The starting design was a nanobody of 124 residues, modelled against helices and a loop of its target, a DUF1493 family protein from Flavobacteriaceae.

Target: MNILENDVLVFFKKAVSSKLTMSSSLTDFCKNEDDAYYLFLEFFEKFEIEKGYLDLDKFFYPKASLWGVIRLKRNDYDDKPKITIQHLIKVAKKKEWFDPV

Starting nanobody: QVQLQESGGGLVQAGGSLRLSCTTSGFTFGNYLISWFRQAPGEEREFVGAIRRMIGRTDYADSVKGRFTISRDNAKNTFYLQMNSLKTEDTAVYYCAKASALNTPGDEEGYDYWGQGTQVTVSS

All structures and outcomes here were computed, not measured, and real binding may differ. Numbering is sequential along each chain.

CDR2 dominated the interface, setting Met54 and Ile55 against a largely hydrophobic patch around target Phe44, while Arg57 paired with target Asp34. CDR1 met the target loop at Glu50 and Lys51, and CDR3 rested on target Leu41 and Glu45.

## Round 1: Met54 and Ala101

The first edits were methionine 54 to glycine and alanine 101 to glycine. Met54 had lain against target Phe44 and Ile49 through Gly52, while Ala101 grazed target Leu41 and Glu45. The variant was a poorer predicted binder than its parent, the best design so far. It could not be placed reliably, perhaps because hydrophobic packing had been removed.

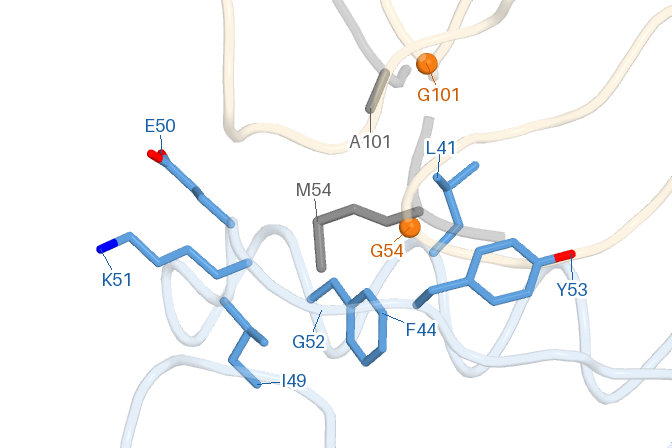
Glycines 54 and 101 near target Leu41 and Phe44, with old side chains gray, new ones orange and target residues blue. Each close-up shows one of several predicted models, with close polar atoms joined by dashes; the discussion ignores those that don't recur across predictions.

## Round 2: Met54 and Leu102

Methionine 54 to tyrosine, beside target Phe44, accompanied leucine 102 to lysine, which replaced a contact with target Leu41 and Glu45. Together they were predicted to impair binding. No dependable pose emerged, and neither edit could be blamed alone.

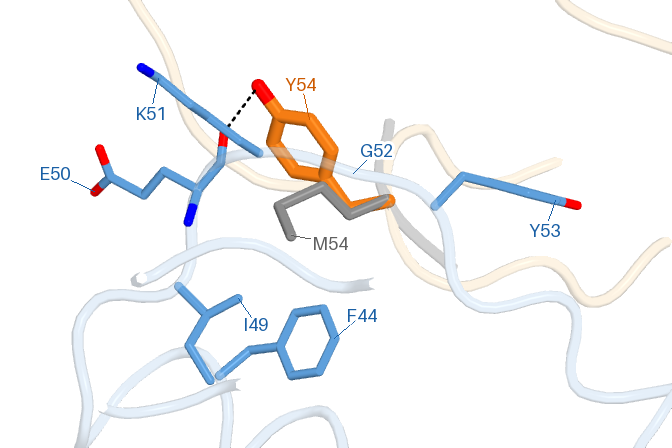
Methionine 54 to tyrosine, near target Phe44 and Ile49.

## Round 3: Gly30 and Arg57

Next came glycine 30 to tyrosine and arginine 57 to glycine. Gly30 had shared a backbone hydrogen bond with target Glu50, and Arg57 had engaged target Asp34 and Tyr37. The pair was predicted to be harmful. The binder's placement became uncertain, leaving the cause open.

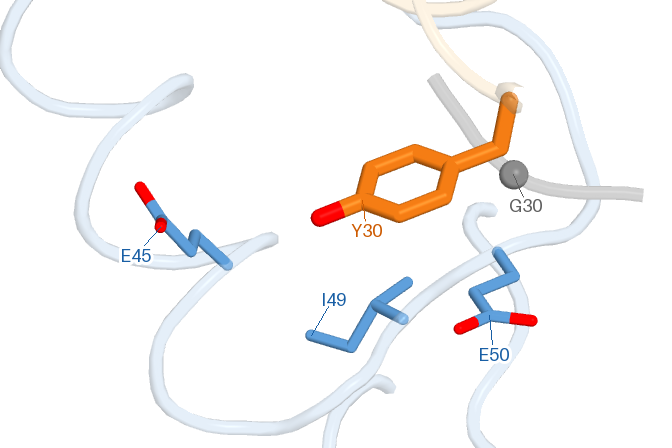
Glycine 30 to tyrosine, near target Glu45 and Glu50.

## Round 4: Arg57

Arginine 57 to methionine replaced the salt-bridge partner of target Asp34. This was predicted to destabilize the complex. No trustworthy structure resulted, but the missing positive charge was a plausible cause.

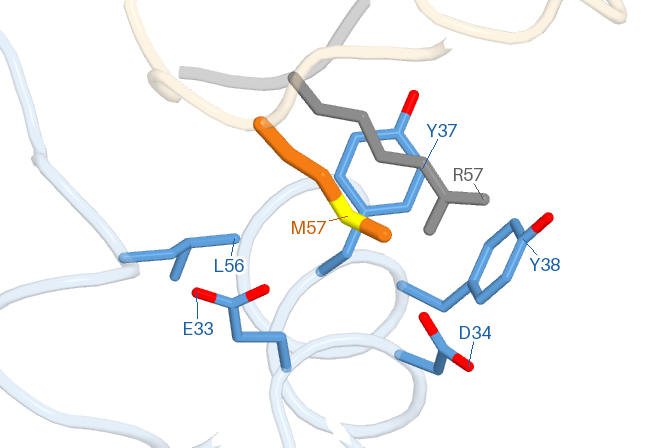
Arginine 57 to methionine, near target Asp34 and Tyr37.

## Round 5: Gly30

Glycine 30 to tyrosine was tried alone, at the backbone contact with target Glu50. The result was a poorer predicted binder. Its pose was unresolved; the ring may have crowded the target loop.

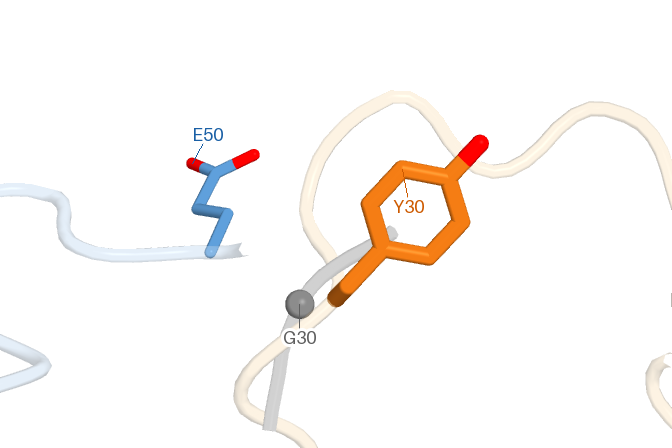
Glycine 30 to tyrosine, beside target Glu50.

## Round 6: Arg52 and Met54

This round combined arginine 52 to tyrosine with methionine 54 to leucine. Arg52 had hydrogen-bonded to target Tyr37 and touched target Leu41, while Met54 lay between target Phe44 and the loop. The edits were predicted to improve binding, and both passed into the new parent.

Tyr52 preserved the arginine's contacts. Binder Leu54 still met target Phe44 and kept a backbone hydrogen bond to the target's own Leu54. Some packing was lost, including that of Phe29 against target Lys51, so contacts alone did not explain the gain.

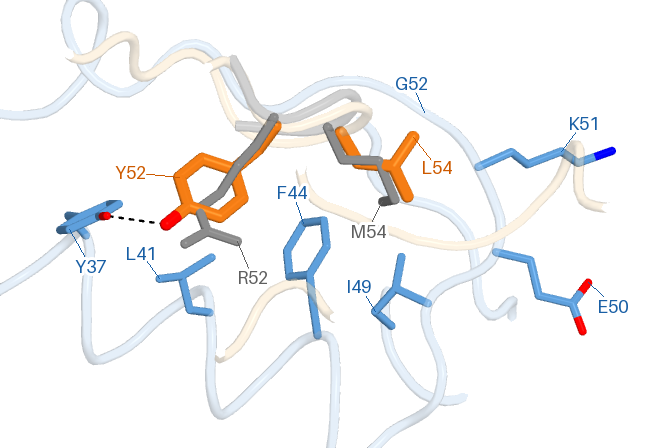
Arginine 52 to tyrosine and methionine 54 to leucine, near target Tyr37 and Phe44.

## Round 7: Gly30

Glycine 30 to tryptophan revisited the backbone contact with target Glu50. It was predicted to impair binding severely. No reliable pose was found, and, as with tyrosine, a bulky ring probably fitted badly.

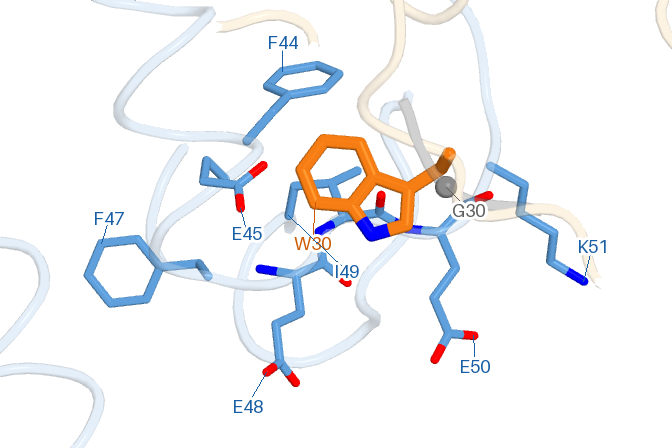
Glycine 30 to tryptophan, overlaid on the parent's pose near target Glu50.

## Round 8: Gly56

Glycine 56 to asparagine added a side chain where the backbone hydrogen-bonded to target Leu54. The variant was a far better predicted binder and became the parent.

Asn56 kept that bond, packed against target Tyr53, and hydrogen-bonded to target Asp55, Asp57 and the backbone of target Leu56. A short amide can both donate and accept hydrogen bonds, which likely suited this polar stretch.

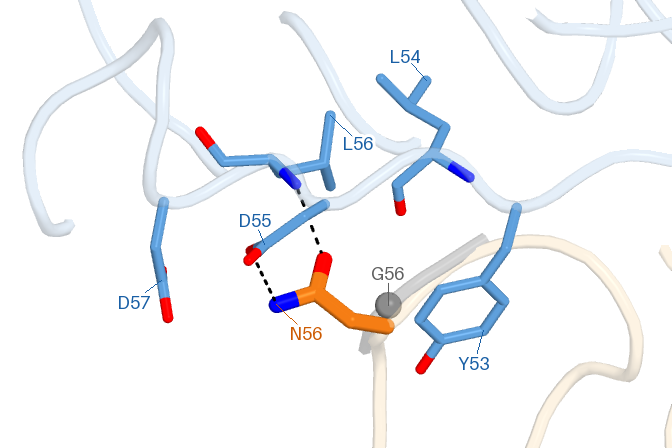
Glycine 56 to asparagine, beside target Tyr53 through Asp57.

## Round 9: Ile55 and Arg57

Isoleucine 55 to glutamine came with arginine 57 to histidine. Ile55 had nestled among target Phe40, Leu41, Phe44 and Leu56, and Arg57 had paired with target Asp34. The combination was predicted to destabilize the complex greatly. Its geometry was uncertain, but burying a polar amide and giving up the salt bridge could each have been costly.

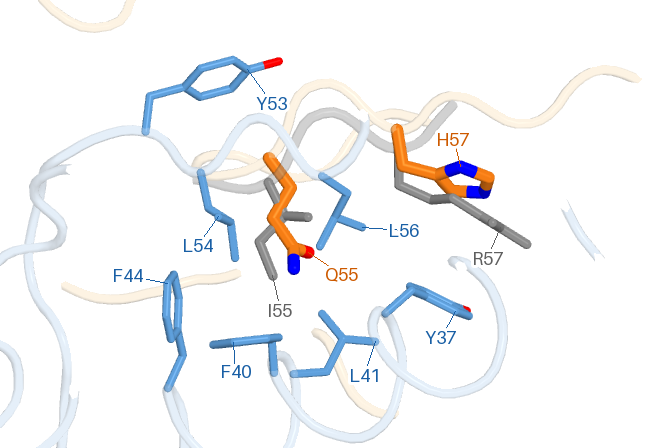
Isoleucine 55 to glutamine and arginine 57 to histidine, overlaid on the parent's pose near target Tyr37 and Phe44.

## Round 10: Tyr52 and Ala101

The edits were tyrosine 52 to phenylalanine and alanine 101 to lysine. Tyr52 had leaned on target Tyr37 and Leu41, and Ala101 had brushed the latter. This pairing was predicted to be very harmful. Phe52 packed as before, but Lys101 found no steady partner and Leu102 lost target Glu42 and Glu45. Lysine may have displaced CDR3, though the missing hydroxyl could also have mattered.

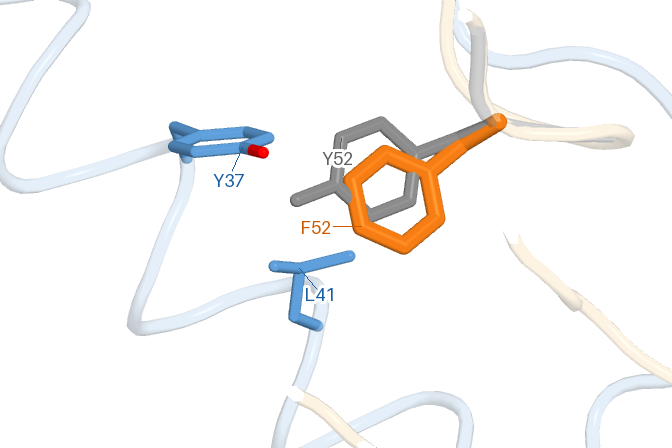
Tyrosine 52 to phenylalanine, near target Tyr37 and Leu41.

## Round 11: Gly30 and Arg53

Glycine 30 to lysine and arginine 53 to leucine replaced residues that hydrogen-bonded to the backbone of target Glu50. They were predicted to stabilize the complex and were both carried forward.

Lys30 lay against target Glu50, and Leu53 only skimmed target Tyr53. Binder Asn31 gained hydrogen bonds to target Glu45 and the backbone of target Leu41. A flexible, positive side chain may have suited this acidic area better than rings had, but neither edit was tested alone.

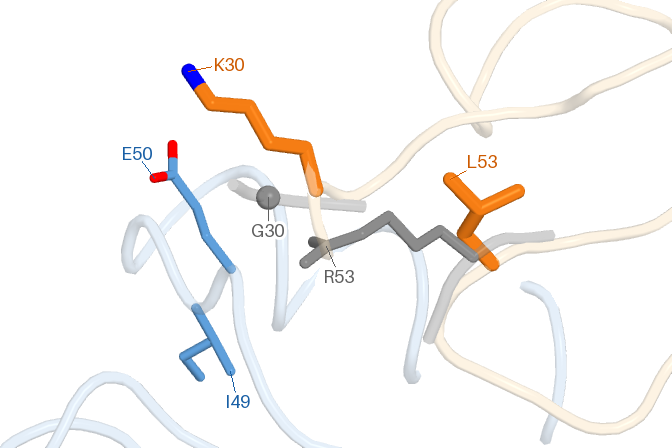
Glycine 30 to lysine and arginine 53 to leucine, near target Ile49 and Glu50.

## Round 12: Arg57

Arginine 57 to glycine removed the side chain that met target Asp34 and Tyr37. A far poorer predicted binder resulted. The salt bridge vanished, Gly57 scarcely reached target Tyr37, and Leu102 lost target Tyr38. Both charge and packing probably counted.

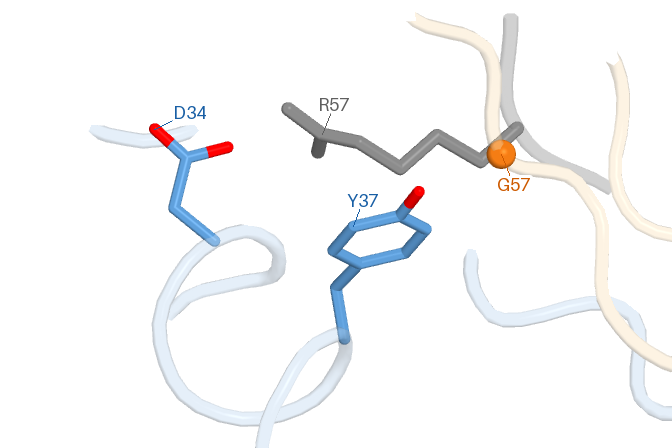
Arginine 57 to glycine, near target Asp34 and Tyr37.

## Round 13: Phe29

Phenylalanine 29 to glutamate altered a residue that only grazed target Glu50. The edit was predicted to be harmless but offered no clear gain, so the parent stayed. Glu29 touched the target loop just lightly, suggesting a peripheral position.

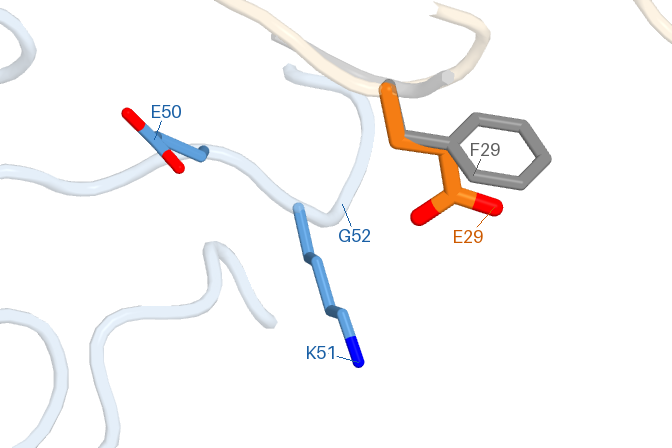
Phenylalanine 29 to glutamate, near target Glu50 through Gly52.

## Round 14: Arg57

Arginine 57 to isoleucine again changed the partner of target Asp34 and Tyr37. It was predicted to impair binding. Ile57 packed against target Tyr37 and Leu56 without a salt bridge, and that packing may explain why it cost less than glycine.

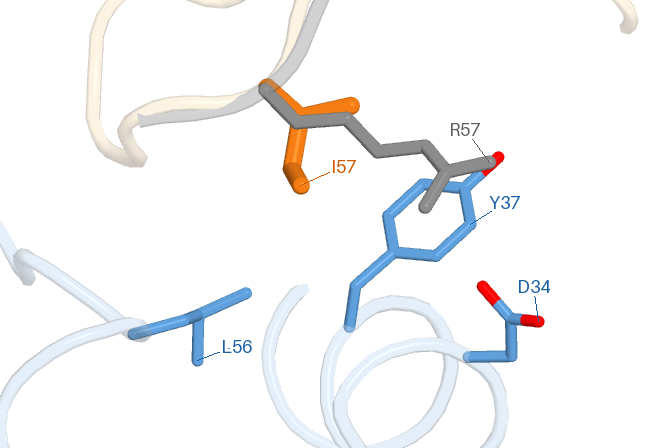
Arginine 57 to isoleucine, near target Asp34, Tyr37 and Leu56.

## Round 15: Lys30 and Ala101

Lysine 30 to serine and alanine 101 to glycine shortened residues resting on target Glu50 and Leu41, respectively. The complex was predicted to be strongly destabilized. Ser30 still met target Glu50, but Gly101 lost target Leu41, and hydrogen bonds to target Tyr38, Glu45 and Tyr53 disappeared. Either edit could have loosened the fit.

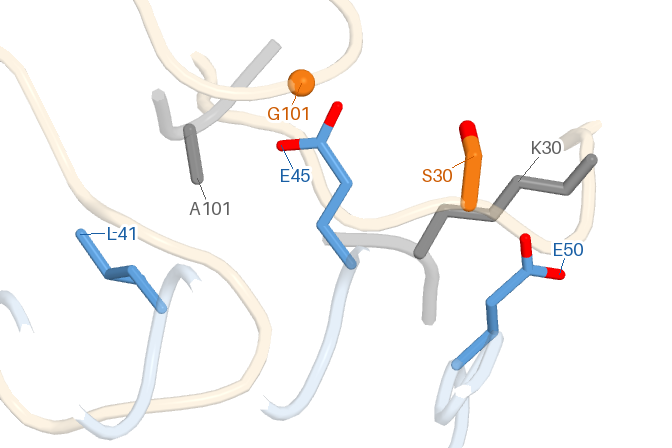
Lysine 30 to serine and alanine 101 to glycine, near target Leu41 and Glu50.

## Round 16: Leu54 and Asn56

Leucine 54 to isoleucine was joined by asparagine 56 to proline. Binder Leu54 had contacted target Phe44 and Glu50, and Asn56 had hydrogen-bonded along target Tyr53 through Asp57. The variant was a much poorer predicted binder. It had no settled pose. Proline lacks both a backbone NH and a side-chain amide, making it a likely but unproven cause.

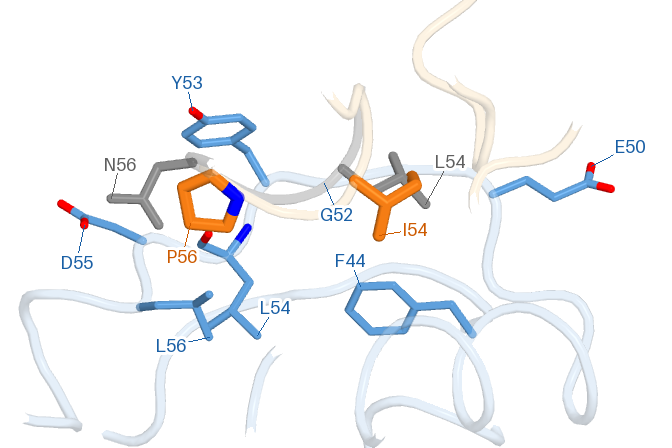
Leucine 54 to isoleucine and asparagine 56 to proline, overlaid on the parent's pose near target Phe44 and Asp55.

## Round 17: Arg57 and Ser100

Arginine 57 to isoleucine returned, with serine 100 to histidine. Arg57 had bridged to target Asp34, while Ser100 hardly met target Glu45. The edits were predicted to be harmful. His100 remained marginal and apparently did not make up for the lost salt bridge.

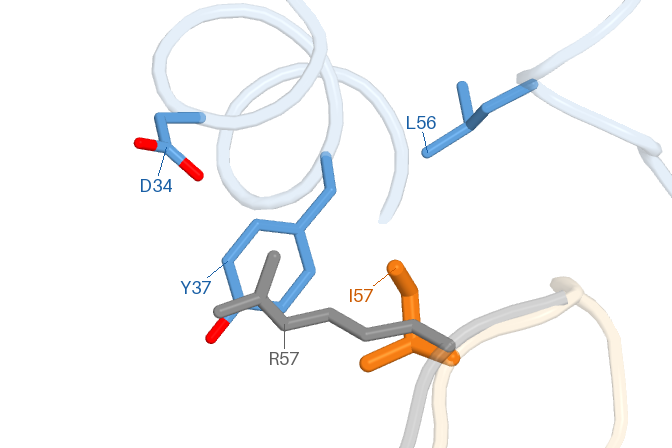
Arginine 57 to isoleucine, beside target Asp34, Tyr37 and Leu56.

## What the predictions favored

The best design came from round 11 and was a far better predicted binder than the start, with a confidently modelled interface. Its new residues were Lys30, Tyr52, Leu53, Leu54 and Asn56.

Final nanobody: QVQLQESGGGLVQAGGSLRLSCTTSGFTFKNYLISWFRQAPGEEREFVGAIYLLINRTDYADSVKGRFTISRDNAKNTFYLQMNSLKTEDTAVYYCAKASALNTPGDEEGYDYWGQGTQVTVSS

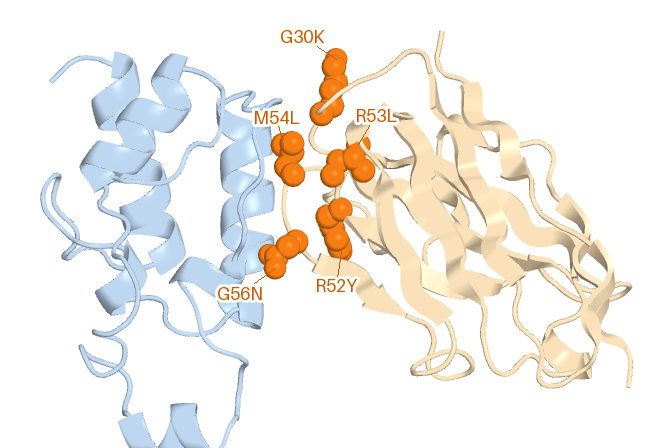
The final complex, with the target pale blue, the binder pale orange and the changed side chains as orange spheres.

The predictions favored an interface carried by binder positions 54 to 57: hydrophobic side chains at 54 and 55 for the patch around target Leu41 and Phe44, asparagine at 56 for the polar stretch around target Asp55, and arginine at 57 for target Asp34 and Tyr37. Single edits supported the choices at 56 and 57. Paired edits suggested, less certainly, lysine at 30, tyrosine at 52, alanine at 101 and leucine at 102.

They disfavored aromatic rings at binder position 30 and every replacement tried for Arg57. Combinations that put glycine or tyrosine at 54, glutamine at 55, proline at 56, or glycine or lysine at 101 were also poorer predicted binders.